# Substitutions in a nanobody against a HigA antidote protein

The target is a HigA-family addiction module antidote protein from *Chryseobacterium*.

Target sequence: MKPLVRAIKHNTHPGEILLNQIVKANNLTVDKAAKHLGITRPTLSNIVNGKSAITPIMAIRISKVFGGNPAFWIRLQSAFDLRKAEQEFEEEHIELNKFEYA

Starting nanobody, numbered sequentially: QLQLVESGGGLVQAGGSLRLSCTASGFTGTMGWFRQGPGKEREFVASINRKGDSTYYADSVKGRFTISRDNAKNTLYLQMNSLKSEDTAVYYCATSLIDLEFPEEEDEYAYWGKGTRVTVSS

Here is the predicted structure of the unmutated complex.
Amino acid sequence: MKPLVRAIKHNTHPGEILLNQIVKANNLTVDKAAKHLGITRPTLSNIVNGKSAITPIMAIRISKVFGGNPAFWIRLQSAFDLRKAEQEFEEEHIELNKFEYA
Amino acid sequence: QLQLVESGGGLVQAGGSLRLSCTASGFTGTMGWFRQGPGKEREFVASINRKGDSTYYADSVKGRFTISRDNAKNTLYLQMNSLKSEDTAVYYCATSLIDLEFPEEEDEYAYWGKGTRVTVSS
């Protein structure tokens, strides 16, 4: 049985997936995609450039406009956030001990 | 919007074989088959990564079912052999937009087909 291994070279922001697999795949500019989503261009630009998260309400907007399951975006964002936090935690060298029960 | 259309379902006797197909209208990452039997929750059956070189199977179908894909046709297949009555279900095709680490989790999949019914008589 093969072990499950996440083969992510870099921690890819969900906004990059949205840009490449939804926005560009439908021959849309960021400006036009933002209009379809009912948001401003700067708001979508921040998401697709990795400066803002895909929130649950944004996941619903994406799914209503472009189809698909909003849970996919939520899980993708959660995985990104966790991996980023793990990197930052490791770099800070914080020492923690497991709680020991009597 | 990306569409997944399953086909190949039908009625088959126990011990028989059936091949399911699923055609996608857009980019697909890891693809998978799920099924929902009468009165049961939907369950994972099998998955295959984008490249086609990594597959996973539920224990209940290992050795009997083979998943494959043809990226030139944008089509996913499920070869089902040695069918049992407990394989009776609606079979769903699903796709992610990335390659998945945990392909058995339904919420990892972005798009779903409407399903094709398989009935195994005994």

All structures and outcomes here are computed predictions, untested by experiment.

## Glutamate 101 to isoleucine

The binder's Glu101 rests against target Arg6. Swapping in isoleucine is predicted to leave a much weaker binder, with no reliable docking geometry. The acid may be needed to complement the arginine's positive charge.

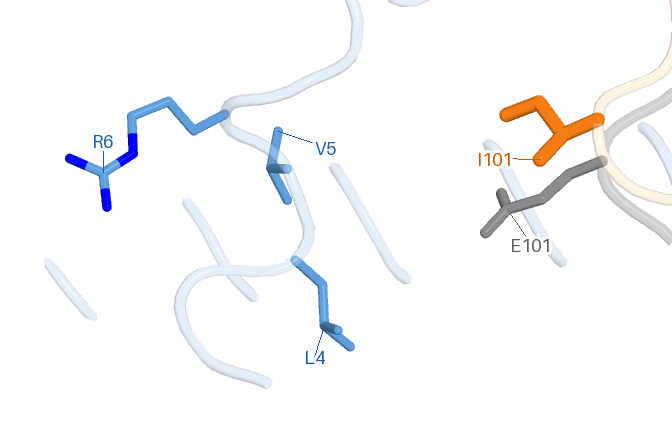
Glutamate 101 (gray) to isoleucine (orange), with target Leu4, Val5 and Arg6 in blue. Each close-up shows one of several predicted models, with close polar atoms joined by dashes; the text counts only contacts that most of the models share.

## Serine 96 to methionine

The binder's Ser96 grazes target Phe72. The prediction for methionine is that binding is sharply down. No convincing complex emerges, perhaps because the longer side chain lacks room.

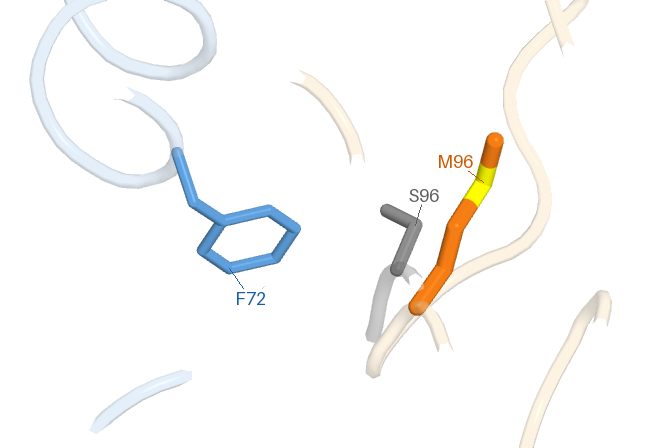
Serine 96 to methionine, beside target Phe72.

## Glutamate 101 to aspartate, phenylalanine 102 to glutamine, tyrosine 111 to serine

The binder's Glu101 and Phe102 touch target Arg6 and Leu4, respectively. Its Tyr111 lies against target Gly67 and Gly68 and hydrogen-bonds to the Phe66 backbone. Predicted affinity is greatly diminished versus the starting design. The mutant's placement is uncertain, and no single substitution can be blamed.

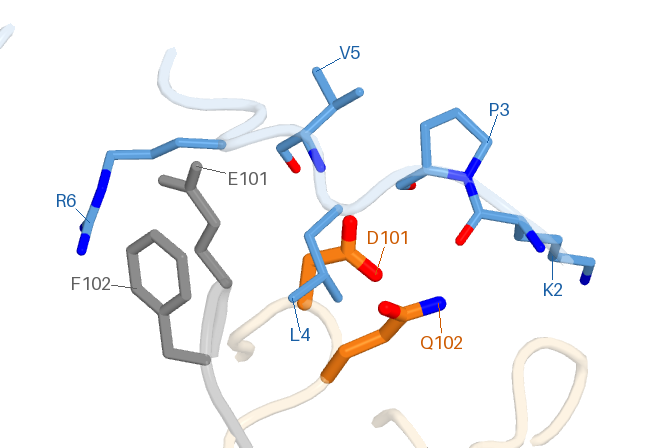
Glutamate 101 to aspartate and phenylalanine 102 to glutamine, overlaid on the earlier pose near target Leu4 and Arg6.

## Glycine 29 to serine, phenylalanine 102 to glutamine, glutamate 104 to tyrosine

Of these binder residues, only Phe102 has a steady partner, target Leu4. Swapping in all three is predicted to give a stronger binder, which becomes the current lead. Gln102 just brushes target Arg75, while Ser29 and Tyr104 make no lasting contact, so the contacts leave the gain unexplained.

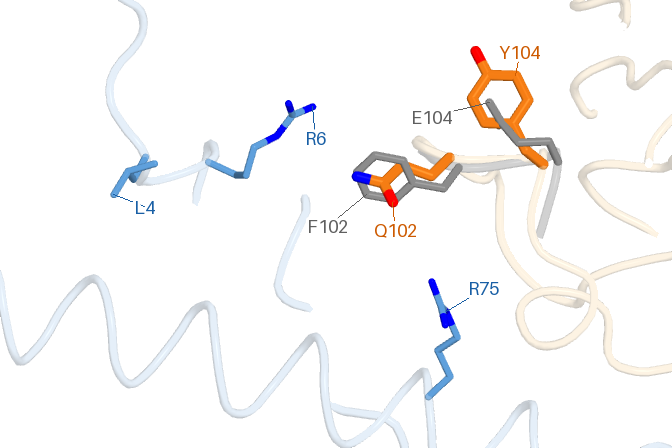
Phenylalanine 102 to glutamine and glutamate 104 to tyrosine, with target Leu4, Arg6 and Arg75.

## Alanine 110 to isoleucine

The binder's Ala110 touches target Phe72 and shares a backbone hydrogen bond with Asn69. The call for isoleucine is that predicted binding is down from the current lead. Ile110 keeps both contacts and adds target Gly68 and Trp73, while binder Gln1 gains a hydrogen bond to the target's Gly67 backbone. Crowding may outweigh these additions.

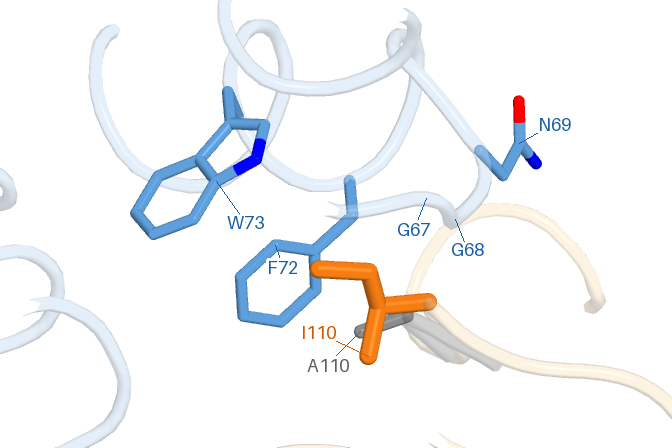
Alanine 110 to isoleucine, among target Gly68, Asn69, Phe72 and Trp73.

## Aspartate 107 to phenylalanine

In the current lead, Asp107 sits against target Ala71. With phenylalanine, computed affinity is diminished. The ring leans on target Arg75 instead, and an acid probably suits that positive neighborhood better.

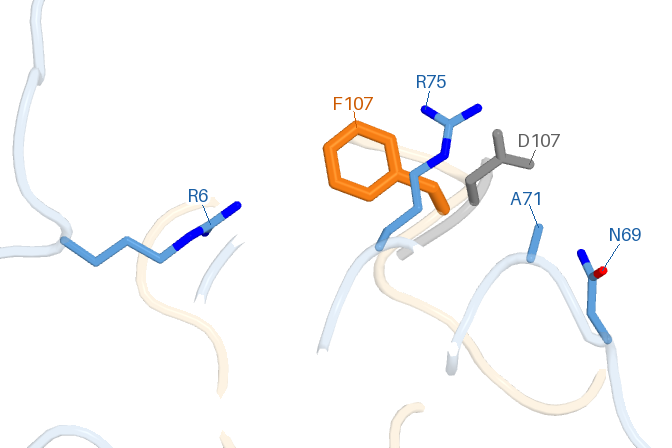
Aspartate 107 to phenylalanine, near target Ala71 and Arg75.

## Serine 96 to alanine, aspartate 99 to asparagine, tyrosine 104 to glutamate

The binder's Ser96 skims target Phe72; its Asp99 and Tyr104 have no regular partners. These swaps are expected to leave a weaker binder. Ala96 loses that light contact, Asn99 grazes target Ala7, and binder Asp107 gains a salt bridge to target Arg75. None of this clearly explains the decline.

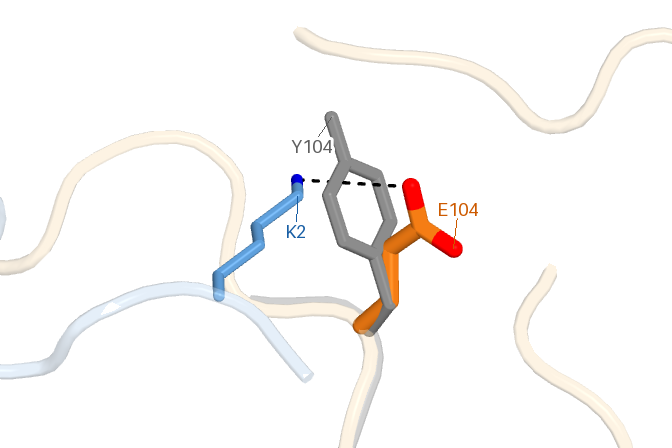
Tyrosine 104 to glutamate, with target Lys2.

## Leucine 97 to phenylalanine

The binder's Leu97 occupies a hydrophobic patch of target Ile17, Ile22, Phe72 and Trp73. With phenylalanine, predicted binding is up, and this mutant becomes the current lead.

Phe97 meets target Ile17, Gln21, Ile22 and Phe72. Hydrogen bonds also appear from the binder's Tyr109 backbone to target Asn69, and from its Tyr111 to the target's Gly67 backbone. The broad ring plausibly fills the patch better and settles neighboring residues.

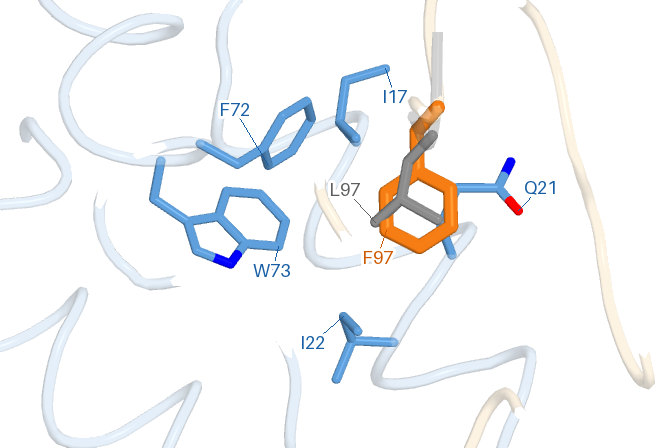
Leucine 97 to phenylalanine, among target Ile17, Gln21, Ile22, Phe72 and Trp73.

## Alanine 110 to isoleucine, alongside Phe97

In the new lead, Ala110 still touches target Phe72 and bonds to the Asn69 backbone. With isoleucine, modelled affinity is severely diminished. This time no dependable pose is found, suggesting that bulk fits even less easily alongside the binder's Phe97.

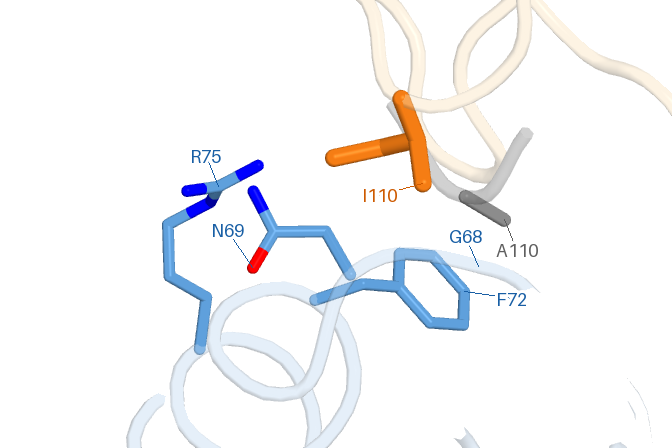
Alanine 110 to isoleucine, with target Gly68, Asn69, Phe72 and Arg75.

## Tyrosine 56 to tryptophan, serine 96 to threonine, phenylalanine 97 to glycine

The binder's Tyr56 has no steady contact, its Ser96 grazes target Phe72, and its Phe97 covers the hydrophobic patch. Together the swaps are predicted to leave a far weaker binder, without a well-defined complex. Losing the ring is a likely cause, though it is not isolated here.

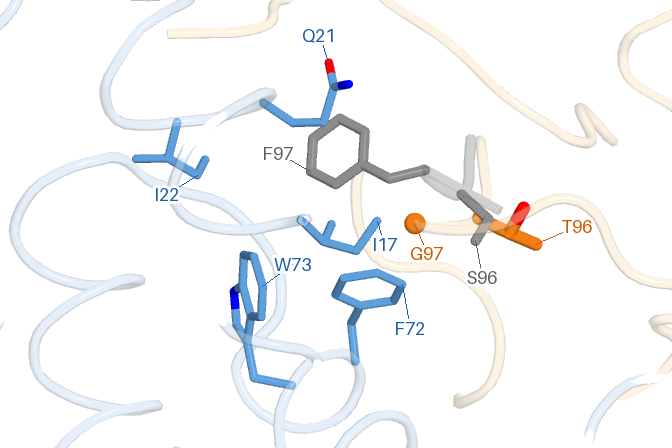
Phenylalanine 97 to glycine and serine 96 to threonine, overlaid on the earlier pose near target Ile17, Ile22 and Phe72.

## Lysine 51 to asparagine, phenylalanine 97 to leucine, leucine 100 to isoleucine

Among these binder residues, only Phe97 consistently engages the target. The computed call is that binding is down. Leu97 keeps the ring's partners and adds target Trp73. Binder Glu101 gains a salt bridge to target Arg83, and binder Glu105 and Glu108 lean on target Arg75, but binder Tyr111 loses its bond to target Gly67. The result fits a preference for phenylalanine, although the other substitutions may contribute.

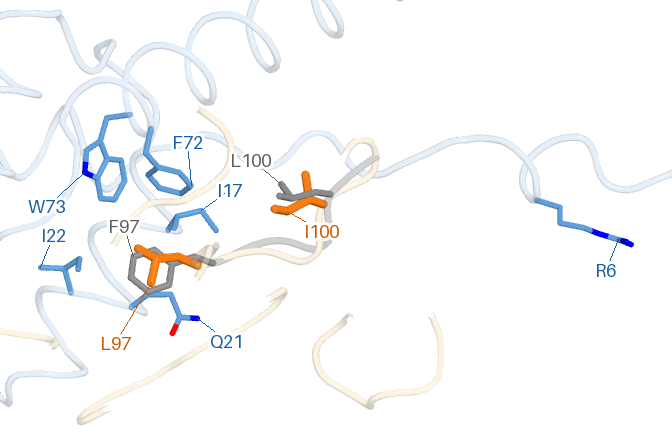
Phenylalanine 97 to leucine and leucine 100 to isoleucine, with target Arg6, Ile17, Phe72 and Trp73.

## Serine 96 to isoleucine, tyrosine 104 to arginine, glutamate 106 to aspartate

The binder's Ser96 and Glu106 lightly touch target Phe72 and Asn69, respectively; its Tyr104 has no stable partner. Predicted affinity falls far below the current lead's, and the docking is unresolved. Bulk at position 96 is a suspect, as with methionine, but the three effects cannot be separated.

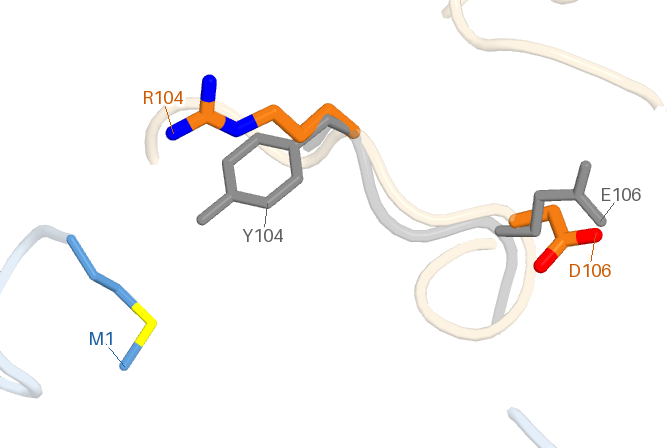
Tyrosine 104 to arginine and glutamate 106 to aspartate, overlaid on the earlier pose with target Met1.

## Phenylalanine 97 to isoleucine

The binder's Phe97 contacts target Ile17, Gln21, Ile22 and Phe72. Swapping in isoleucine is expected to weaken binding greatly, and no credible pose remains. Since leucine can dock here, shape probably matters beyond hydrophobicity: isoleucine branches next to the backbone and may fit the patch poorly.

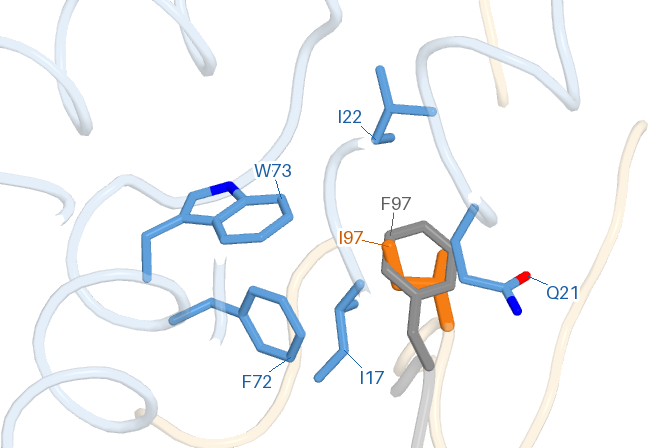
Phenylalanine 97 to isoleucine, among target Ile17, Gln21, Ile22 and Phe72.

## Tyrosine 111 to serine

The binder's Tyr111 lies on target Gly67 and Gly68 and hydrogen-bonds to the backbones of Phe66 and Gly67. For serine, predicted binding is steeply down, with no trustworthy placement. Serine keeps a hydroxyl but presumably lacks the reach and flat surface to engage this loop.

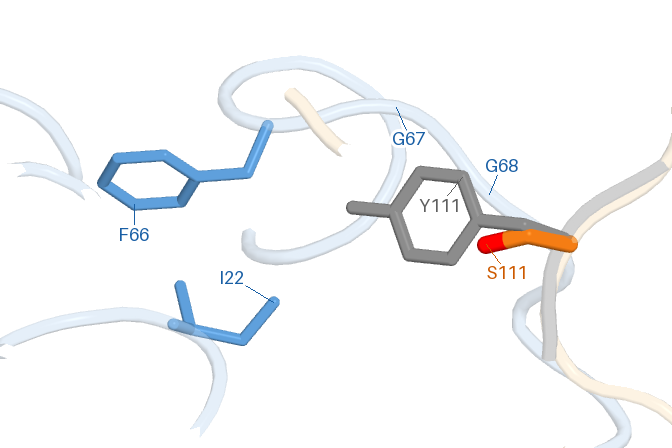
Tyrosine 111 to serine, overlaid on the earlier pose beside target Phe66, Gly67 and Gly68.

## Aspartate 99 to tyrosine

The binder's Asp99 makes no persistent target contact. With tyrosine, predicted affinity is roughly retained, and the current lead stays unchanged. Tyr99 finds no partner either, which likely explains the tolerance.

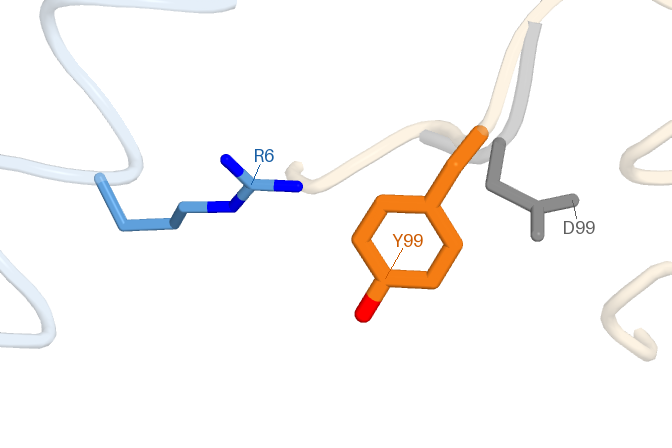
Aspartate 99 to tyrosine, with target Arg6.

## Glutamate 108 to tryptophan

The binder's Glu108 forms a salt bridge with target Arg75. Swapping in tryptophan is predicted to give a stronger binder, and the substitution is kept.

Trp108 nestles against target Ala7, Ile8, Phe72, Arg75, Leu76 and Ala79. Binder Ile98 now reaches target Ile8, and binder Glu101 contacts target Ala7, with a hydrogen bond between their backbones. Burying this largely nonpolar surface apparently outweighs the lost salt bridge.

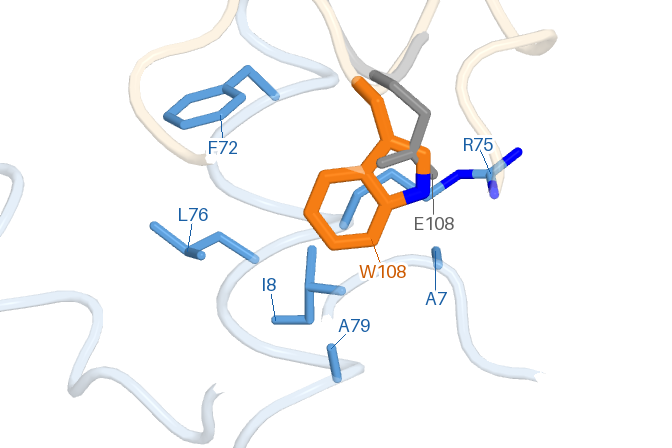
Glutamate 108 to tryptophan, among target Ala7, Ile8, Phe72, Arg75, Leu76 and Ala79.

## The combined substitutions

The best design carries glycine 29 to serine, leucine 97 to phenylalanine, phenylalanine 102 to glutamine, glutamate 104 to tyrosine and glutamate 108 to tryptophan. It is predicted to bind far better than the starting nanobody, through a confidently modelled interface.

Final sequence: QLQLVESGGGLVQAGGSLRLSCTASGFTSTMGWFRQGPGKEREFVASINRKGDSTYYADSVKGRFTISRDNAKNTLYLQMNSLKSEDTAVYYCATSFIDLEQPYEEDWYAYWGKGTRVTVSS

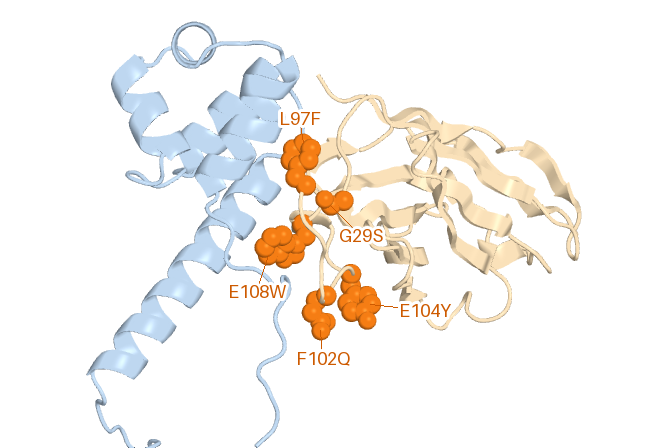
The final complex, with the target pale blue, the binder pale orange and the changed side chains as orange spheres.

## What this target wants from a binder

The predictions favor three aromatic binder residues: Phe97 on the target's Ile17 and Phe72 patch, Trp108 between target Ile8 and the helix bearing Leu76, and Tyr111 along the target's Phe66 to Gly68 backbone.

They also favor keeping acids at binder positions 101 and 107. In the final model, binder Glu105 and Asp107 form salt bridges with target Arg75, while binder Glu101 and Gln102 pair backbone to backbone with target Ala7.

Small side chains appear best at binder Ser96 and Ala110, whereas position 99 tolerates tyrosine. The changes to avoid are added bulk at 96 or 110, isoleucine at 97, serine at 111, and hydrophobic replacements for the acids at 101 and 107.